# Nanobody mutations against a RecA family domain

The target is a RecA family profile 1 domain-containing protein from Agaricineae.

Target sequence: MRLSNLVPSIPASLVASLEANGIRTEVDLLFSAPTFDIFRRLPAGTVTLQELLDYTSLVAELCAAPGVSAFEMYAKEEAARATDVELRSGNVELDSLLQGLGGRKVIEISGERGSGKSTLALNLLLHHLESCPENTALWIHTTGEFSPERTSEILNAKQIPASVLQRFQVSLAFDIDTMQTLLEDLRQLTDPRLRFLVLDCITPLLGPLLSAVTAQGHAIMTDFMRQLQTFSQEFGVTVIVSLL

Starting nanobody (numbered sequentially, not by an antibody scheme): DVQLVESGGGLVQPGGSLRLSCAASGRAGSSFLAGWFRQAPGKEREFVVAINWDGETIDAVSLEGRFTISRDNAKNTVYLQINSLRPEDTAVYYCASGPIWSLDGEPGGDHFHYWGQGTLVTVSS

Predicted complex (target, then binder):
Amino acid sequence: MRLSNLVPSIPASLVASLEANGIRTEVDLLFSAPTFDIFRRLPAGTVTLQELLDYTSLVAELCAAPGVSAFEMYAKEEAARATDVELRSGNVELDSLLQGLGGRKVIEISGERGSGKSTLALNLLLHHLESCPENTALWIHTTGEFSPERTSEILNAKQIPASVLQRFQVSLAFDIDTMQTLLEDLRQLTDPRLRFLVLDCITPLLGPLLSAVTAQGHAIMTDFMRQLQTFSQEFGVTVIVSLL
Amino acid sequence: DVQLVESGGGLVQPGGSLRLSCAASGRAGSSFLAGWFRQAPGKEREFVVAINWDGETIDAVSLEGRFTISRDNAKNTVYLQINSLRPEDTAVYYCASGPIWSLDGEPGGDHFHYWGQGTLVTVSS
């Protein structure tokens, strides 16, 4: 329960610094704030960020084996369910078709170039940010064609405050290896505020593999999609994937 | 494995200039966002400046443009030029790297996945 009970597995000096900053229990360390926010409040030279991440993982392991109660797991699940939000595009008829698809799911949007896939994904993301002011969203684009101008047009047309852009994160992945590295990095630095992820578009990442029409290429794609599903379930993230 | 190694810290007189370097290896060298943070004694770590892979920069408004970031992608190296140094600039300066940036506002720590150990800059009158 108290972090001091985990000494010497966790340095007494670190526990003292954490307690001075209101972090007294494993629940406080694991769930009160993102690890980086806790790190920023500690005196310089107390630990490195990597050391704090490592000790946080050790605390989770030590407390999970016999000490994580059903109440704590129930409370975590209830908090995750309370943040699930139905998908909204801003079109009433389309939104009725999207009912039940929010939450910990991977959703594929397919269609030809110019069919509006990116615009739909962008609408879903922006409405999520408006509906969930504590959440962040990440857009991973694969061709460098992300349009800040289009984003501004949608914000204006839907009367969504531009302040949501402070929680709209962007990344670029030109190849499958970079995409997989990014997903692995996200697993290691879990941000509980990240609830919405867009991959627009995965076809360029997989094109060389699929054009070969080999069992190896299809196995790589199947494994990638399985990784996305696992990520979505484990971290409570809605994942939108666009395809040609 | 990823390593970010800062260099160039030291003791400098007020009004002076200093150039910090950050050498990157491994996955950090392929990152899209690079930046500098600092932490003064007794204060929270704060954002200083960042640069994305295409050379656009994001400066902390409070630092009045005295801090200039640049990068050499061929050498996997990021630089911080600090001009007109003041005693309040005394801090540990951290190099950071990551593939994520925000469309608006200063990048937070959640944009940076890799961190250096820091280099101390002391400005004494």

All structures and binding effects here are computed; none of these binders has been made or tested.

## 1. Arg27→Lys

In the starting design, the first parent, CDR1 residue Arg27 touches target Thr181 and forms a salt bridge with Asp185. With lysine, affinity will probably stay put. The mutant has no reliably modelled pose, so it is unclear whether the retained charge preserves the bridge. The parent is kept.

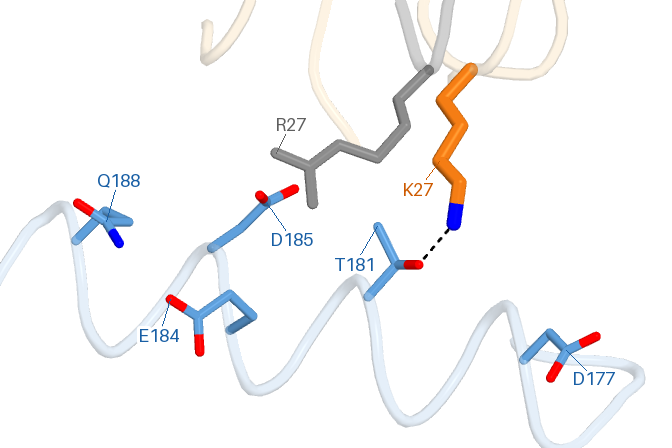
Arg27→Lys near target Thr181 and Asp185, with the old side chain gray, the new one orange and target residues blue. Dashes in these pictures mark polar contacts in a single prediction; a bond that most other predictions lack is treated as absent in the text.

## 2. Leu103→Tyr

Leu103 in CDR3 rests against target Phe146, Leu165, Phe168 and Val170, and its backbone hydrogen-bonds to that of Phe168. The mutant is predicted to bind less readily and is dropped. Its pose is uncertain, but a polar hydroxyl may suit this hydrophobic patch poorly.

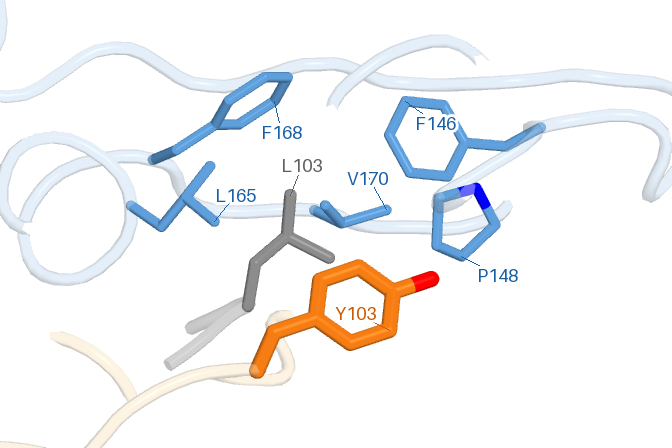
Leu103→Tyr laid onto the parent's pose, near target Phe146, Leu165, Phe168 and Val170.

## 3. Asp104→Asn

Asp104 in CDR3 contacts the helical target residues Leu165 and Gln166, with a backbone-to-backbone hydrogen bond to Leu165. With asparagine, the model suggests worse binding, and the parent stands. No dependable pose emerges, and the original contacts do not explain the loss.

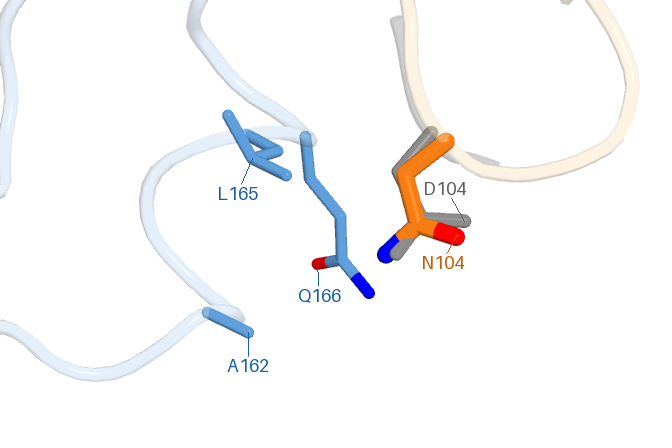
Asp104→Asn beside target Leu165 and Gln166.

## 4. Ser102→Arg

Ser102 in CDR3 hydrogen-bonds to the backbone of target Gln166. With arginine, the binder's predicted hold loosens, so serine stays. The mutant cannot be placed with confidence; the bulky guanidinium group may be hard to accommodate here.

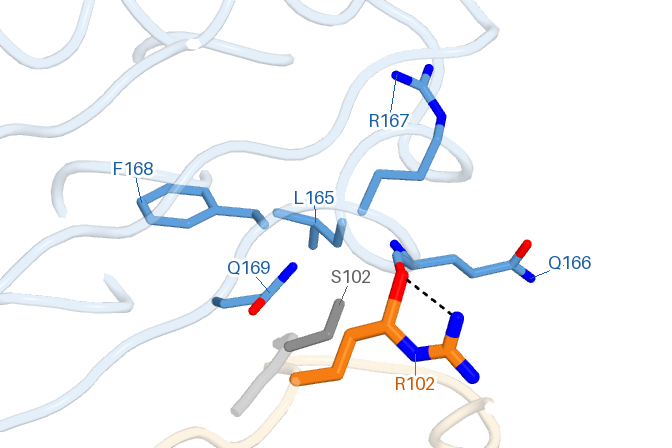
Ser102→Arg near target Gln166, Phe168 and Gln169.

## 5. Leu103→Val

Valine shortens the binder side chain lying against target Phe146, Leu165, Phe168 and Val170. Affinity is expected to remain about level, and the parent is retained. Val103 loses Val170 but keeps the other contacts and the backbone bond, which apparently suffice. Elsewhere, binder Tyr114 loses its hydrogen bond to target Asp185.

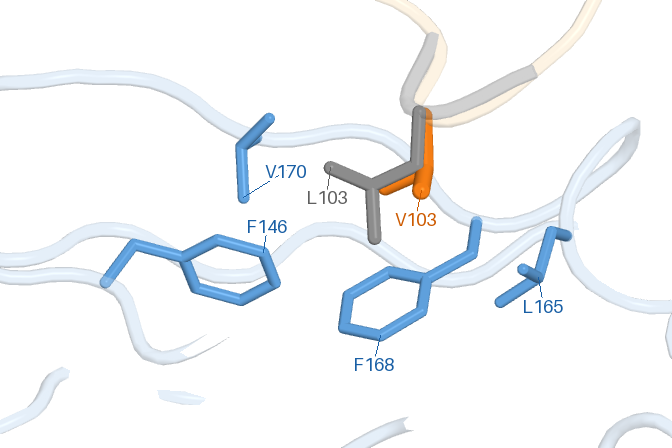
Leu103→Val among target Phe146, Leu165, Phe168 and Val170.

## 6. Trp101→Phe

Trp101 in CDR3 lies against Val170 in a target strand, and their backbones are hydrogen-bonded. The mutant binds less readily in the prediction and is set aside. Its pose is unresolved, and the parent's contacts offer no clear cause, since phenylalanine could make the same backbone bond.

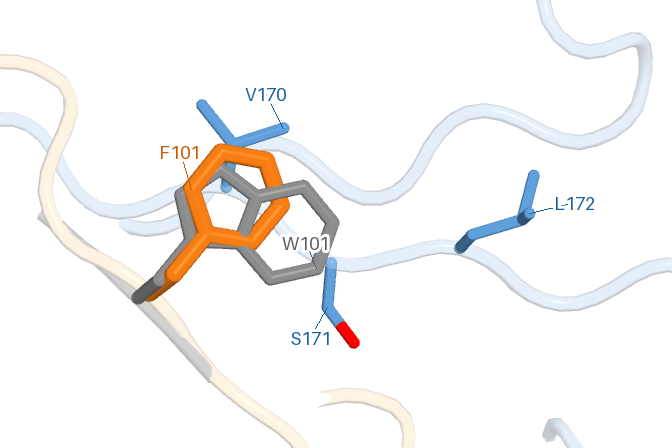
Trp101→Phe beside target Val170, Ser171 and Leu172.

## 7. Ile100→Leu

Ile100 in CDR3 touches target strand residues Leu138 and Gln169 and helix residue Leu182. With leucine, computed binding is worse, and the parent is kept. No trustworthy pose is available. The two residues are hydrophobic isomers, so shape is the likelier cause than polarity.

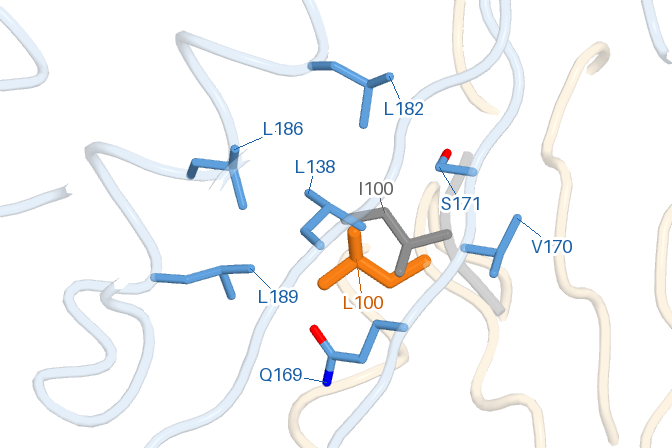
Ile100→Leu near target Leu138, Gln169 and Leu182.

## 8. Arg27→Pro

Proline replaces the binder arginine that meets target Thr181 and pairs with Asp185. The modelled hold loosens, and the mutation is discarded. The pose is uncertain; proline cannot form the salt bridge, but its constraint on the CDR1 backbone may matter more.

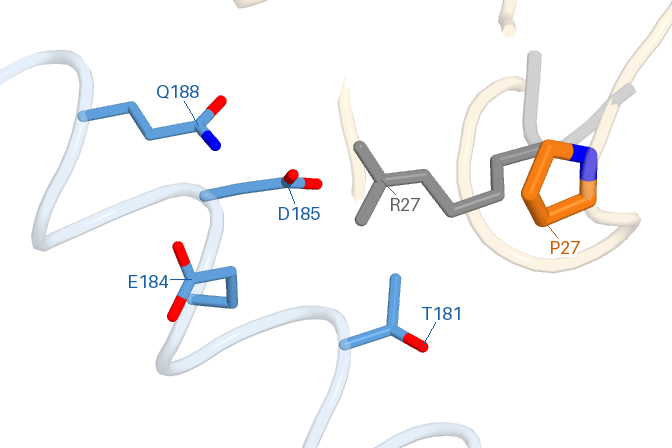
Arg27→Pro laid onto the parent's pose, near target Thr181 and Asp185.

## 9. Ile100→Tyr

An aromatic ring replaces the binder isoleucine that contacts target Leu138, Gln169 and Leu182. Affinity will probably increase, and this mutant becomes the parent. Tyr100 keeps Leu138 and Gln169 and exchanges Leu182 for Leu186. Its longer, flat side chain may span the space between strand and helix better than isoleucine or leucine.

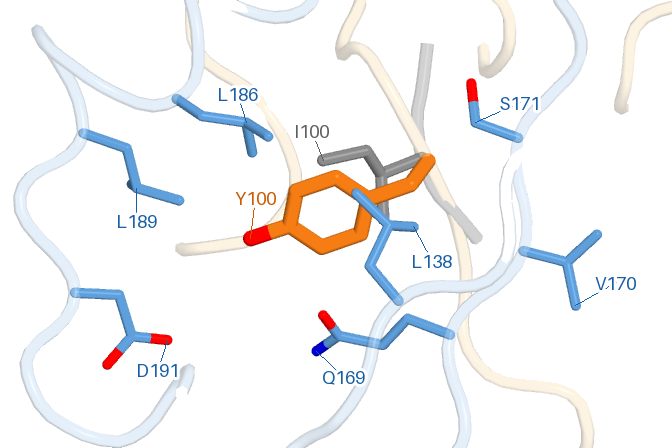
Ile100→Tyr among target Leu138, Gln169 and Leu186.

## 10. Asp104→Gly

Glycine removes the side chain from binder Asp104, which touches target Leu165 and Gln166. The mutant is predicted to bind much as before and is not adopted. The packing disappears, while the backbone bond to Leu165 survives. The main chain thus seems to matter more than the charge, leaving the asparagine result unexplained.

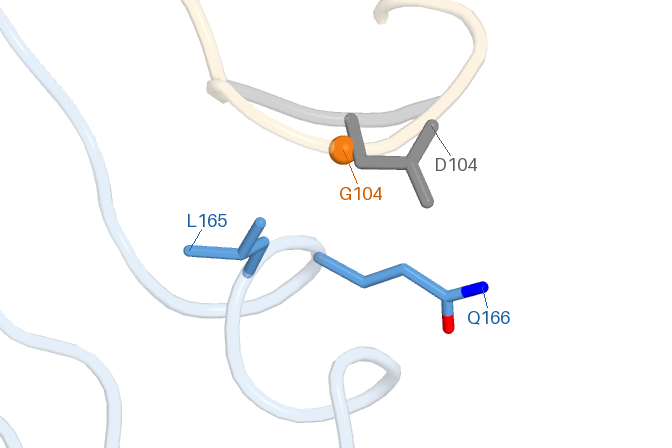
Asp104→Gly beside target Leu165 and Gln166.

## 11. His113→Leu

His113 in CDR3 sits against Asp185 and Leu189 on a target helix. With leucine, predicted binding is far better, and the mutant becomes the parent. Leu113 keeps both contacts and adds Gln188, while binder Pro99 now also reaches Leu189. A nonpolar side chain probably covers Leu189 more favorably than the polar imidazole does.

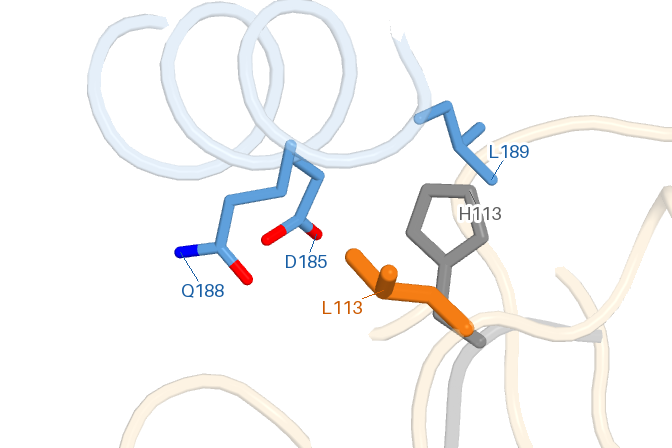
His113→Leu against target Asp185, Gln188 and Leu189.

## 12. Trp101→Phe

In the current parent, Trp101 meets the target only through its backbone bond to Val170. With phenylalanine, the computed hold is essentially unchanged, so tryptophan stays. Phe101 keeps the bond and touches Val170, which binder Phe32 no longer does, and binder Ser102 regains its bond to the Gln166 backbone. The contrast with mutant 6 suggests that tolerance here depends on the rest of the interface.

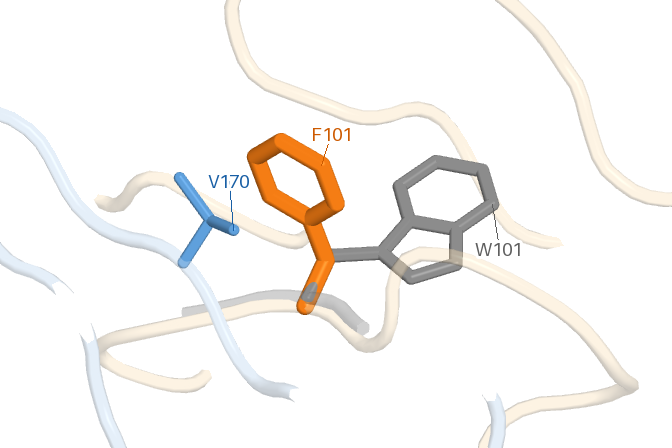
Trp101→Phe beside target Val170, with the parent laid onto the mutant's pose.

## 13. Phe32→Ile + Ser102→Lys + Leu103→Val

In the parent, CDR1 residue Phe32 covers target Val170, Ser171 and Leu172, and Ser102 has a backbone hydrogen bond to Gln169. Leu103 occupies the hydrophobic patch around target Phe168. With these mutations together, affinity will probably increase, and all three are carried forward.

Ile32 retains Ser171 and Leu172, and Lys102 leans on Gln166 without the Gln169 bond. Val103 keeps Leu165, Phe168 and the backbone bond, while binder Tyr114 stops packing against target Asp185. These mostly reduced contacts do not explain the gain. No single mutation can be credited, although Leu103→Val alone was about neutral in an earlier parent.

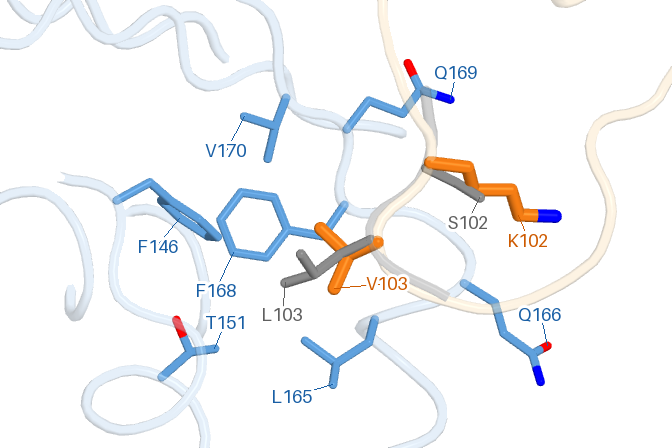
Leu103→Val and Ser102→Lys near target Leu165, Gln166, Phe168 and Gln169.

## 14. Trp101→Tyr

Binder Trp101 still engages only the backbone of target Val170. The tyrosine mutant is expected to bind about as readily, and the parent stands. Tyr101 preserves that bond and adds packing against Val170. As with mutant 12, the identity of the ring appears secondary in these later parents.

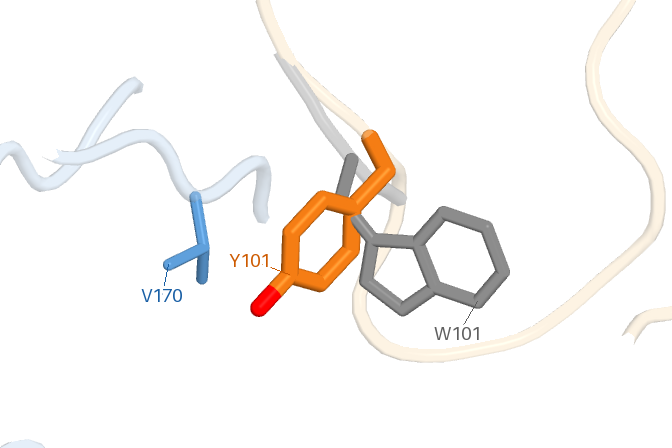
Trp101→Tyr beside target Val170.

## 15. Arg27→Thr

Binder Arg27 now touches target Thr181 without its original salt bridge. With threonine, modelled binding is about the same, and arginine is retained. Thr27 also touches Thr181, suggesting that this parent needs neither length nor charge at the position.

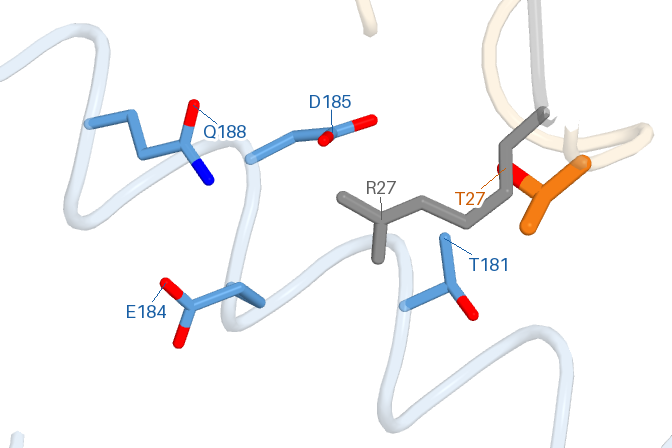
Arg27→Thr near target Thr181 and Asp185.

## 16. Leu113→Lys

Binder Leu113 lies across target Asp185, Gln188 and Leu189. With lysine, the predicted hold loosens, and leucine stays. Lys113 gains a salt bridge to Asp185 and a hydrogen bond to Gln188 but loses Leu189. Binder Pro99 and Tyr100 also pick up target Leu182 and Ser171, respectively. The new polar bonds compete with water and probably cannot repay the lost hydrophobic contact.

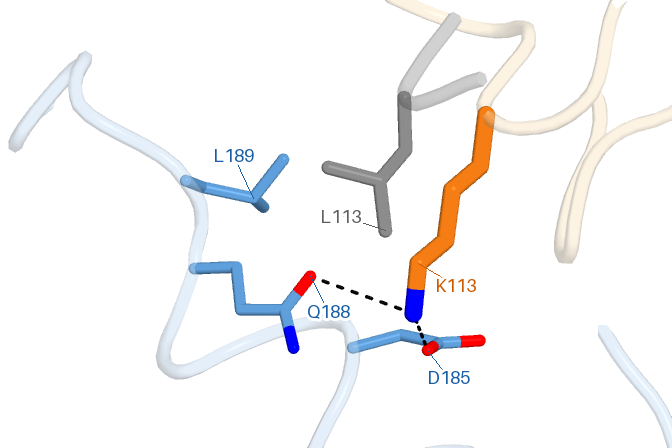
Leu113→Lys against target Asp185, Gln188 and Leu189.

## 17. Val103→Phe

Binder Val103 touches target Leu165 and Phe168 and bonds to the Phe168 backbone. With phenylalanine, affinity will probably change little, and the parent is kept. Phe103 keeps these interactions and extends to Phe146, Pro148, Thr151 and Val170, while binder Trp101 reaches target Leu172. The patch appears to accept a ring without rewarding it. Tyrosine's earlier loss may therefore reflect its hydroxyl, though the parent differed.

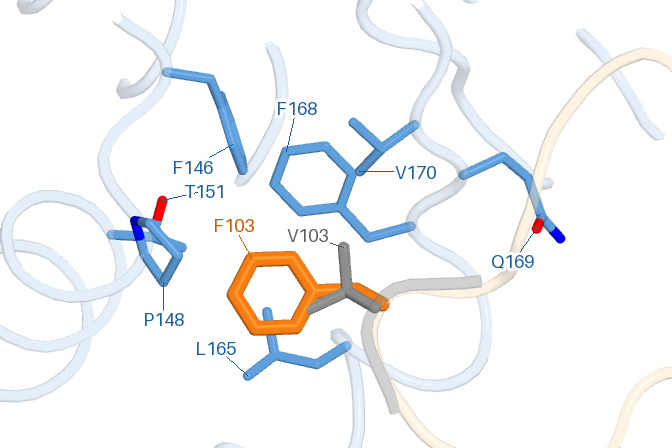
Val103→Phe among target Phe146, Pro148, Thr151, Leu165, Phe168 and Val170.

## Best design and what the predictions favor

Mutant 13 is the best design, carrying Phe32→Ile + Ile100→Tyr + Ser102→Lys + Leu103→Val + His113→Leu. It is predicted to bind far better than the starting nanobody, with a confidently modelled interface.

Final sequence: DVQLVESGGGLVQPGGSLRLSCAASGRAGSSILAGWFRQAPGKEREFVVAINWDGETIDAVSLEGRFTISRDNAKNTVYLQINSLRPEDTAVYYCASGPYWKVDGEPGGDHFLYWGQGTLVTVSS

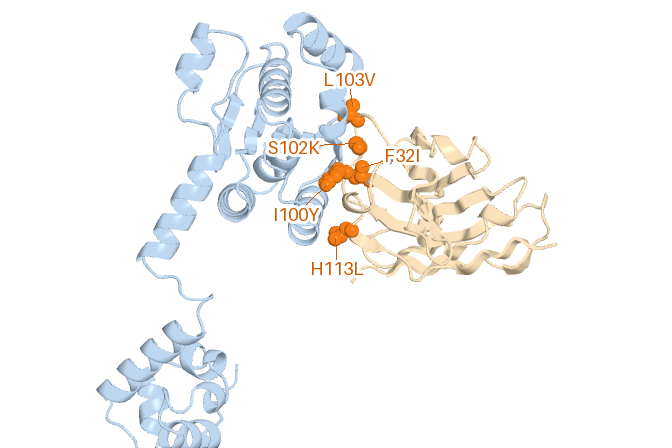
The whole final complex, with the target pale blue, the binder pale orange and side chains that differ from the start as orange spheres.

The predictions favor a CDR3 that follows the target's Phe168–Leu172 strand, with backbone hydrogen bonds from binder positions 99, 101, 103 and 104 to target Ser171, Val170, Phe168 and Leu165, respectively. Binder Ile32 and Trp53 cover target Leu172. Polar support comes from binder Asp110, His111 and Tyr114, which pair with target Arg193, Gln169 and Asp185/Gln188, respectively; these positions were not varied.

The clearest side-chain preferences are for leucine at binder position 113 and tyrosine at 100, both contacting target Leu189 in the final model. Position 103 favors a nonpolar residue, with valine, leucine and phenylalanine all accommodated. In later parents, position 101 accepts different aromatics, 104 accepts glycine and 27 accepts threonine. Ile32 and Lys102 are supported only in combination with Val103.

The predictions disfavor Pro27, Leu100, Arg102, Tyr103 and Asn104, each tried only in the starting design and without a reliable pose. They also disfavor Lys113, which trades hydrophobic contact with target Leu189 for polar bonds.